Side-chain swaps in a minibinder for a DUF1330 protein

The target is a DUF1330 domain-containing protein from Acidimicrobiia.

Target sequence: MYRSEYVRMPSSNHKGSAQETKAEDMAGYFVLHTKWHTLERLSEYQQGAQEAVAEYGGKFLVYDVRPEVIEGESEHAATVILEFADLETVKAWYNSPGYQKVLQIRLESSEGIGRFVTNSG

Starting binder sequence: QTIAERAAQGIPLDVLLIADEKQLRRLLASWLKKQGITLSPEEEERTFQELAPIWRRKVAEYDRRKAAQ

Predicted structure:
Amino acid sequence: MYRSEYVRMPSSNHKGSAQETKAEDMAGYFVLHTKWHTLERLSEYQQGAQEAVAEYGGKFLVYDVRPEVIEGESEHAATVILEFADLETVKAWYNSPGYQKVLQIRLESSEGIGRFVTNSG
Amino acid sequence: QTIAERAAQGIPLDVLLIADEKQLRRLLASWLKKQGITLSPEEEERTFQELAPIWRRKVAEYDRRKAAQ
């Protein structure tokens, strides 16, 4: 089983039946865990963030403001997972003017960990 | 409809679900200011005491639905 490759506009071509993914065909994700201390600003952030996510074709796979902690030490930190077409797209979204306008709200109003994620292939 | 009931409807559910009691007091104060409602400290405390059981019911209902899945 081997893989590699690029989303090209129309020439998508899946190889084989094994679970195979090319780097350029693999989805990109933004995974965020946050604890908000300035809750008054959450809705403002979410409105702008949702607009920017939609502009880049992203999907909210997970939005859980009260996730169950089964191991480790964490308070009720919200968990968000966004899916985009690929890693390049999630990075473009994060750096977009639309998202950058509201990013500072989240950074000033919460603490947490954000990651760009894809499958290791 | 009471001020507390209006606040419970006006503050988004996901915000209410995250909040603890201290944060809920700040959310009420912020919401009142946004609405142009001025209350004495005693009136604001009474409003909070009316809001708190509404808030607790919303959180409990959410937790029950999640547990029943």
């Amino acid at each position: 089983m081997y893989r590699s490759e690029y989303v090209r506009m129309p020439s998508s071509n899946h190889k084989g039946s094994a679970q195979e993914t090319k780097a350029e065909d693999m989805a990109g994700y933004f995974v965020l865990h946050t604890k908000w201390h300035t809750l008054e600003r959450l809705s403002e952030y979410q409105q702008g963030a949702q607009e920017a996510v939609a502009e880049y074709g992203g999907k909210f796979l997970v939005y859980d403001v009260r996730p169950e902690v089964i191991e480790g030490e964490s308070e009720h930190a919200a968990t968000v997972i966004l899916e985009f077409a690929d890693l390049e797209t999630v990075k473009a979204w994060y750096n977009s003017p639309g998202y950058q306008k509201v990013l500072q709200i989240r950074l000033e109003s919460s603490e947490g960990i954000g990651r760009f994620v894809t499958n290791s292939g | 409809q009471t001020i507390a009931e209006r606040a419970a409807q006006g503050i988004p559910l996901d915000v209410l679900l995250i909040a603890d009691e201290k944060q809920l007091r700040r959310l009420l104060a912020s919401w009142l200011k946004k609405q142009g409602i001025t209350l004495s400290p005693e009136e604001e405390e009474r409003t909070f005491q009316e809001l708190a059981p509404i808030w607790r019911r919303k959180v409990a209902e959410y937790d029950r639905r999640k547990a029943a899945q």

All the structures here are predicted, and the binding outcomes are computed from them rather than measured.

The first step is V15K, in the binder's second helix. The resulting complex is predicted to be about as tight as the starting one. Valine rests against target L42, and lysine keeps that contact while adding hydrogen bonds to the backbone of target L39 and E40. Other contacts shift, with binder L17 and R26 losing hydrogen bonds, so gains and losses may cancel. The starting sequence remains the working design.

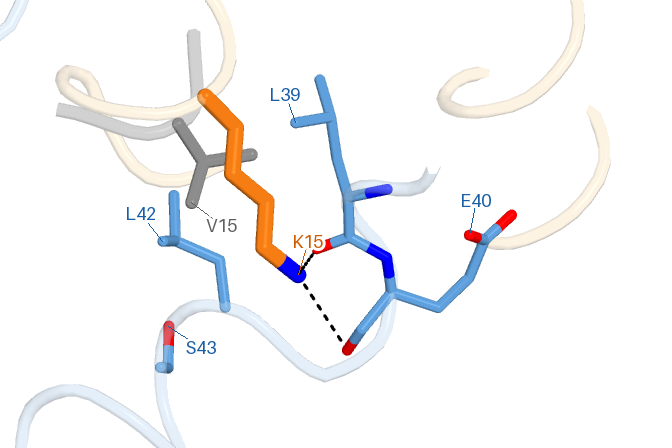
V15K, with the old side chain in gray, the new one in orange, and target L39, E40, L42 and S43 in blue. The close-ups each come from a single predicted structure, whose polar contacts are dashed; the text counts only contacts that most of the models share.

Next comes Y62W, in the fourth helix. Predicted affinity is retained. Both rings lie against target R66, as aromatic groups often do with arginine, and the larger one finds no additional partner. The binder keeps Y62.

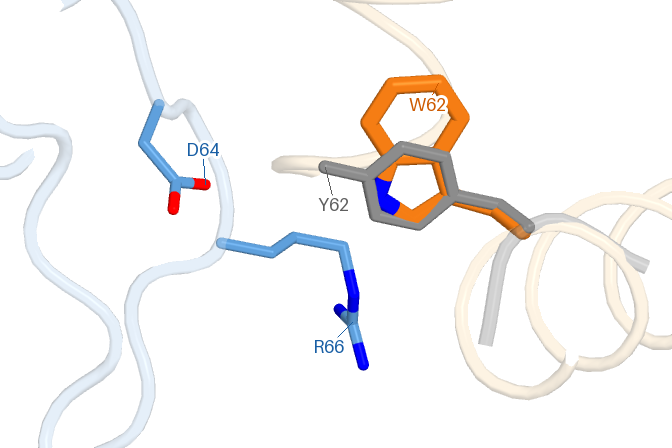
Y62W beside target D64 and R66.

With R26K, in the third helix, one would expect binding about as tight as the working design's. Arginine donates a hydrogen bond to the backbone of target H37, whereas lysine makes no lasting contact with the target. That bond appears to contribute little, and the swap is not adopted.

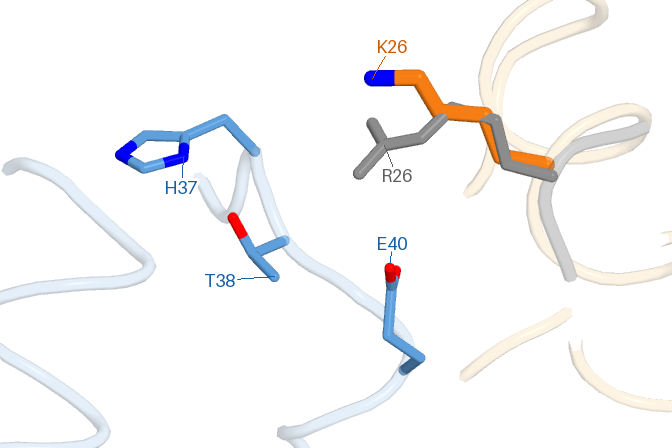
R26K near target H37, T38 and E40.

R26D reverses the charge at the same position. The modelled complex is likely no different in strength. Aspartate finds no stable partner, and binder L27 loses touch with target E40. Since either charge is tolerated, position 26 seems to carry little of the interface. R26 stays.

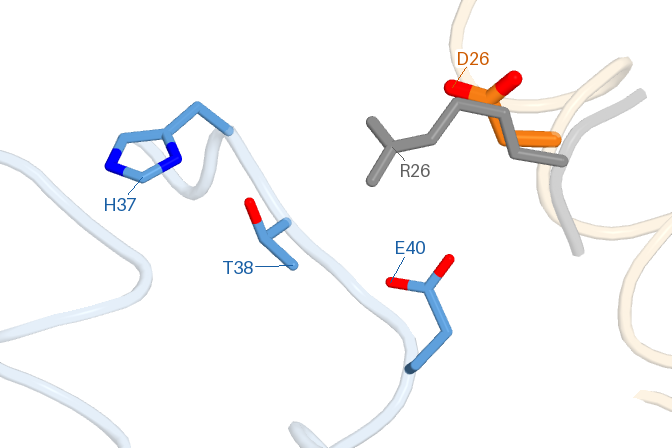
R26D near target H37, T38 and E40.

A19E places a glutamate in a binder loop. Predicted affinity is greatly diminished. Alanine only grazes target L39, and the variant cannot be placed reliably on the target, so there are no new contacts to inspect. A longer, charged side chain may be hard to accommodate beside that leucine. The working design keeps A19.

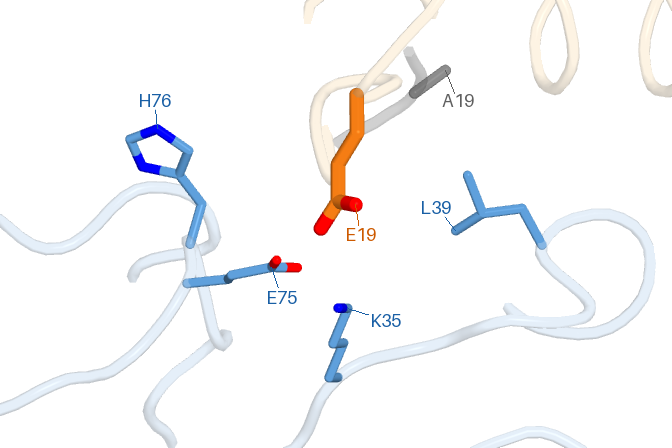
A19E laid onto the working design's pose, with target K35, L39, E75 and H76.

The next swap is K66R, in the binder's fourth helix. One would expect this variant to bind more tightly than the working design. Lysine forms a salt bridge with target D64 and a hydrogen bond to the backbone of the target's own R66. Arginine preserves both and also lies against target P67, although binder V15 loses its contact with target L42. The broad, flat guanidinium group plausibly supplies packing surface along with the positive charge. K66R enters the working design.

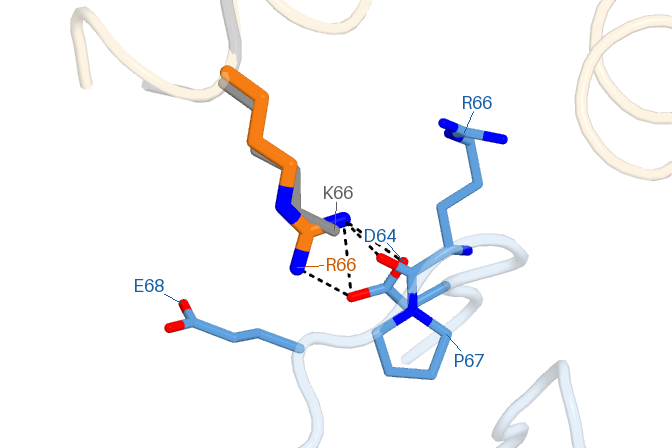
Binder K66R with target D64, R66, P67 and E68.

D14Y puts an aromatic ring on the second helix. The complex is predicted to be tighter than with the working design. In that design, aspartate hydrogen-bonds to target Q46 and Y63 and touches Y63 and V65. Tyrosine gives up those bonds and spreads across target L42, S43, Q46 and Y63, while binder V15 regains target L42. This partly nonpolar patch seems better served by a broad ring than by a small carboxylate, which is costly to remove from water. D14Y is carried forward with K66R.

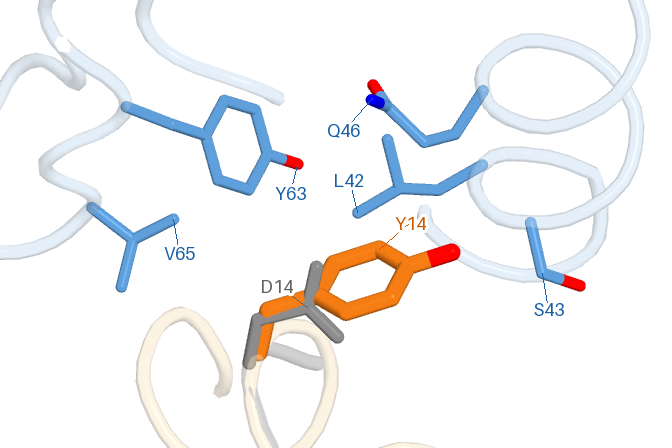
D14Y among target L42, S43, Q46, Y63 and V65.

Q23I/R66K changes the third helix and returns lysine to the fourth. Computed affinity falls sharply. In the working design, binder Q23 hydrogen-bonds to the backbone of target W36 and leans on L39, while binder R66 meets target D64 and P67. The variant has no dependable bound structure. Earlier designs docked with lysine at 66, which casts suspicion on the β-branched isoleucine, but this step does not separate the two. Neither swap is kept.

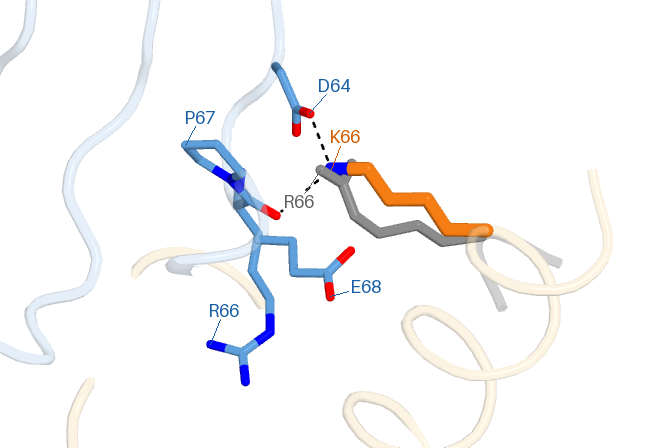
The binder's R66K swap with target D64, R66, P67 and E68.

Q23Y/R66A varies the same pair, and one would expect it to bind far more weakly than the working design. Again the prediction settles on no convincing arrangement. Alanine cannot form the salt bridge to target D64, and tyrosine may be too bulky for the place glutamine occupies by target W36 and L39. Either or both could be responsible, and the pair is dropped.

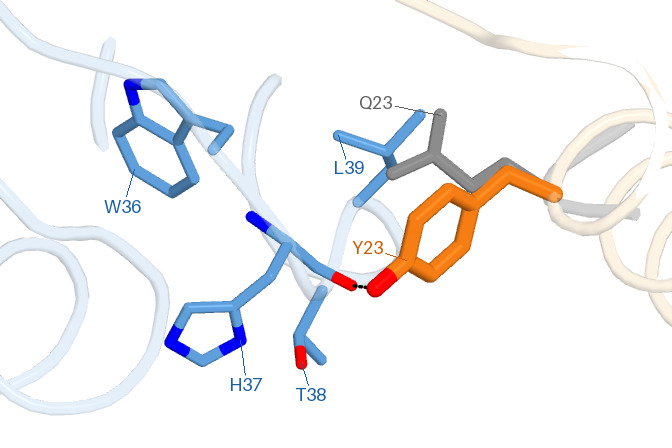
The Q23Y swap with target W36, H37, T38 and L39.

Y14F/L27I removes a hydroxyl group and moves a side-chain branch. The complex is predicted to be much looser. Phenylalanine still covers target L42, S43 and Q46 but loses Y63, while isoleucine keeps leucine's contact with target L39 and adds E40. These modest changes do not readily explain so large a drop, and the blame cannot be assigned to one swap. The binder retains Y14 and L27.

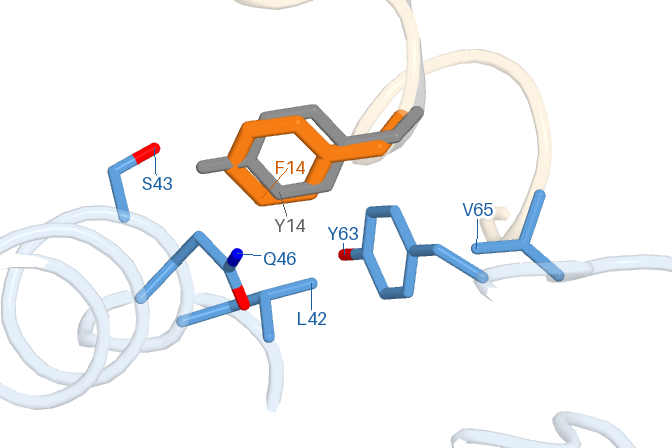
The Y14F swap with target L42, S43, Q46, Y63 and V65.

P12S alters the loop leading into the second helix. Predicted affinity is much reduced. Proline sits against target S43, and serine hydrogen-bonds to it instead. Binder Y14, V15 and L27 even gain packing partners, so the contacts do not account for the result. One possibility is that proline's rigid ring holds the loop in a useful shape. P12 stays.

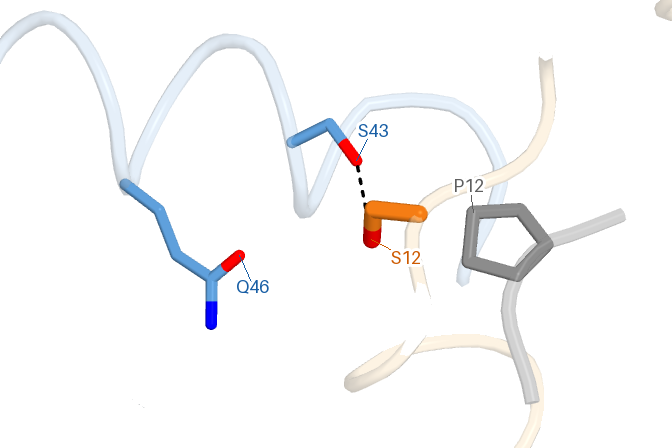
P12S beside target S43 and Q46.

Y14R/D63N adds a positive charge and removes a negative one. One would expect far weaker binding than with the working design. No trustworthy placement emerges, leaving only the old contacts as a guide. The binder gives up both the ring that covers target L42 and Y63 and the carboxylate that pairs with target R66. Their separate costs are unknown, and both swaps are set aside.

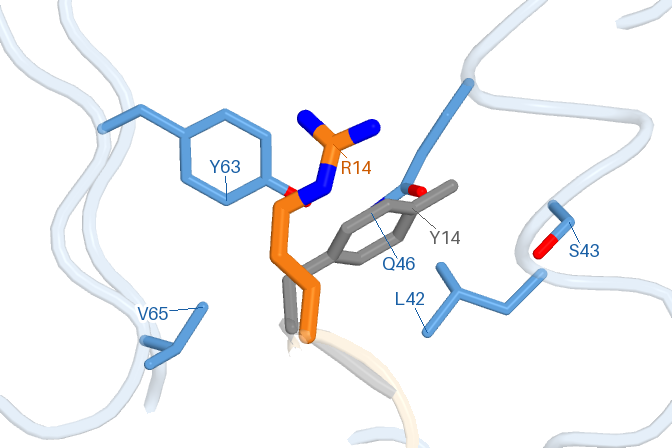
The Y14R swap with target L42, S43, Q46, Y63 and V65.

Q23E exchanges an amide for a carboxylate of nearly the same shape. The modelled complex is likely looser than with the working design. Glutamate still touches target L39 but no longer hydrogen-bonds to the backbone of W36. A reasonable inference is that an unpaired negative charge sits poorly beside a leucine and the target's backbone carbonyls, which may matter more than the missing bond. The swap is not taken up.

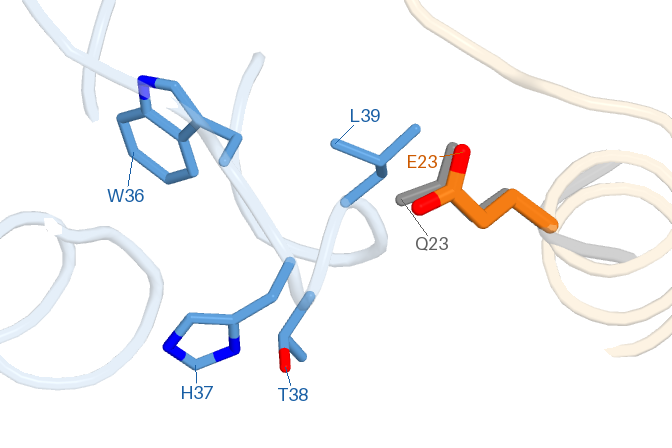
Q23E with target W36, H37, T38 and L39.

The next step is Y14S/R66I. Predicted affinity is diminished relative to the working design. Serine hydrogen-bonds to target Q46 but covers none of the surface that tyrosine did. Isoleucine loses target D64 and P67 without finding a replacement. Binder R26 gains a contact with target E40, apparently too little to compensate for the combined losses. The working design is unchanged.

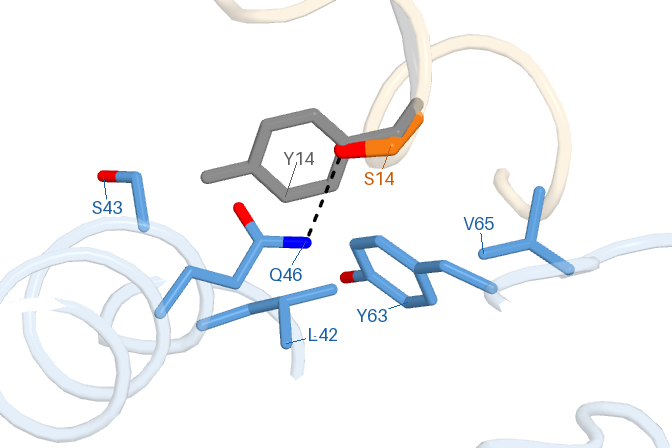
The Y14S swap with target L42, S43, Q46, Y63 and V65.

L27W enlarges a nonpolar side chain on the third helix. This variant would be expected to bind much more weakly. Leucine fits against target L39, whereas the tryptophan variant yields no well-defined complex. The indole may simply be too large for the space between the two proteins. L27 is retained.

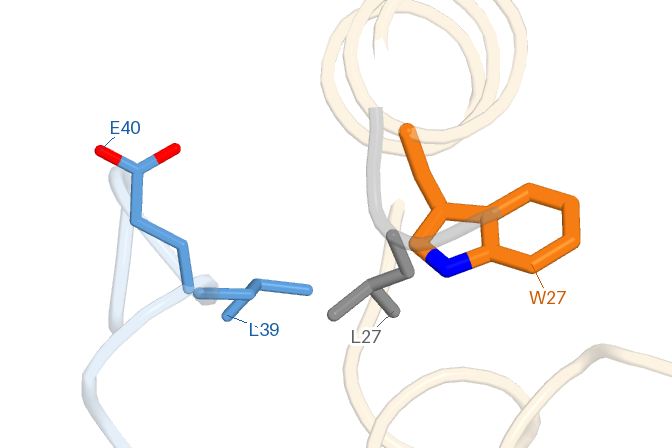
L27W beside target L39 and E40.

I18L/Q23M changes the second and third helices together. The complex is predicted to be tighter than with the working design. Leucine touches target L39 and V65, just as isoleucine did. Methionine gives up glutamine's hydrogen bond to target W36, keeps the contact with L39 and adds one with H37. The bond is therefore dispensable in this setting, and a flexible, uncharged chain may follow the target loop well. Leucine could also improve the fit or steady its helix, so the credit belongs to the pair. Both swaps are kept.

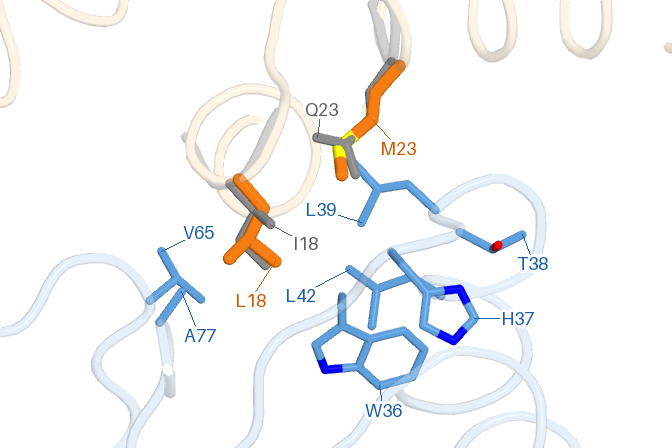
I18L/Q23M with target W36, H37, T38, L39, L42, V65 and A77.

The best design overall carries D14Y/I18L/Q23M/K66R. Its interface is modelled with confidence, and it is predicted to bind far more tightly than the starting binder.

Final binder sequence: QTIAERAAQGIPLYVLLLADEKMLRRLLASWLKKQGITLSPEEEERTFQELAPIWRRKVAEYDRRRAAQ

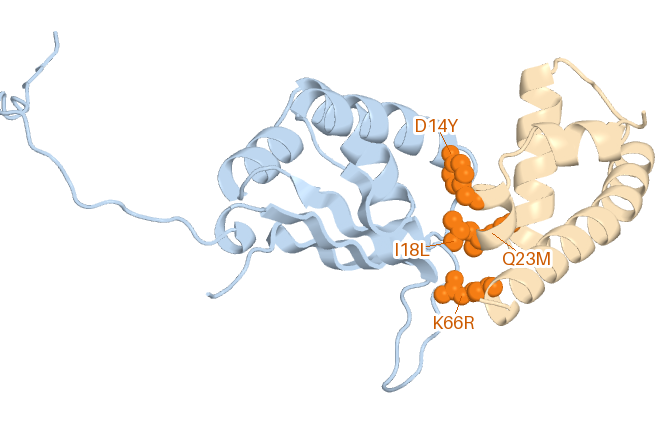
The whole final complex, with the target in pale blue, the binder in pale orange and the side chains that differ from the start as orange spheres.

Against this target, the predictions favor a largely nonpolar center with complementary charges beside it. They prefer tyrosine at binder position 14, over target L42, Q46 and Y63. Around target L39 they favor moderately sized nonpolar side chains, supplied by binder V15, L27 and the jointly introduced L18 and M23. Binder L17, never varied, extends this surface to target V65 and R66. On the fourth helix, arginine is preferred at position 66, where it reaches target D64 and P67. The target's R66 is met by binder D63 and by an aromatic ring at position 62, either tyrosine or tryptophan.

The predictions tolerate either charge at binder position 26 and lysine at 15, without rewarding those swaps. They disfavor glutamate at 19 or 23, tryptophan at 27 and serine in place of P12, and every paired swap that removes the binder's Y14 or R66 also fares worse. Across these steps, the predicted gains come with well-fitted packing and preserved salt bridges, while an added hydrogen bond is no guarantee of improvement.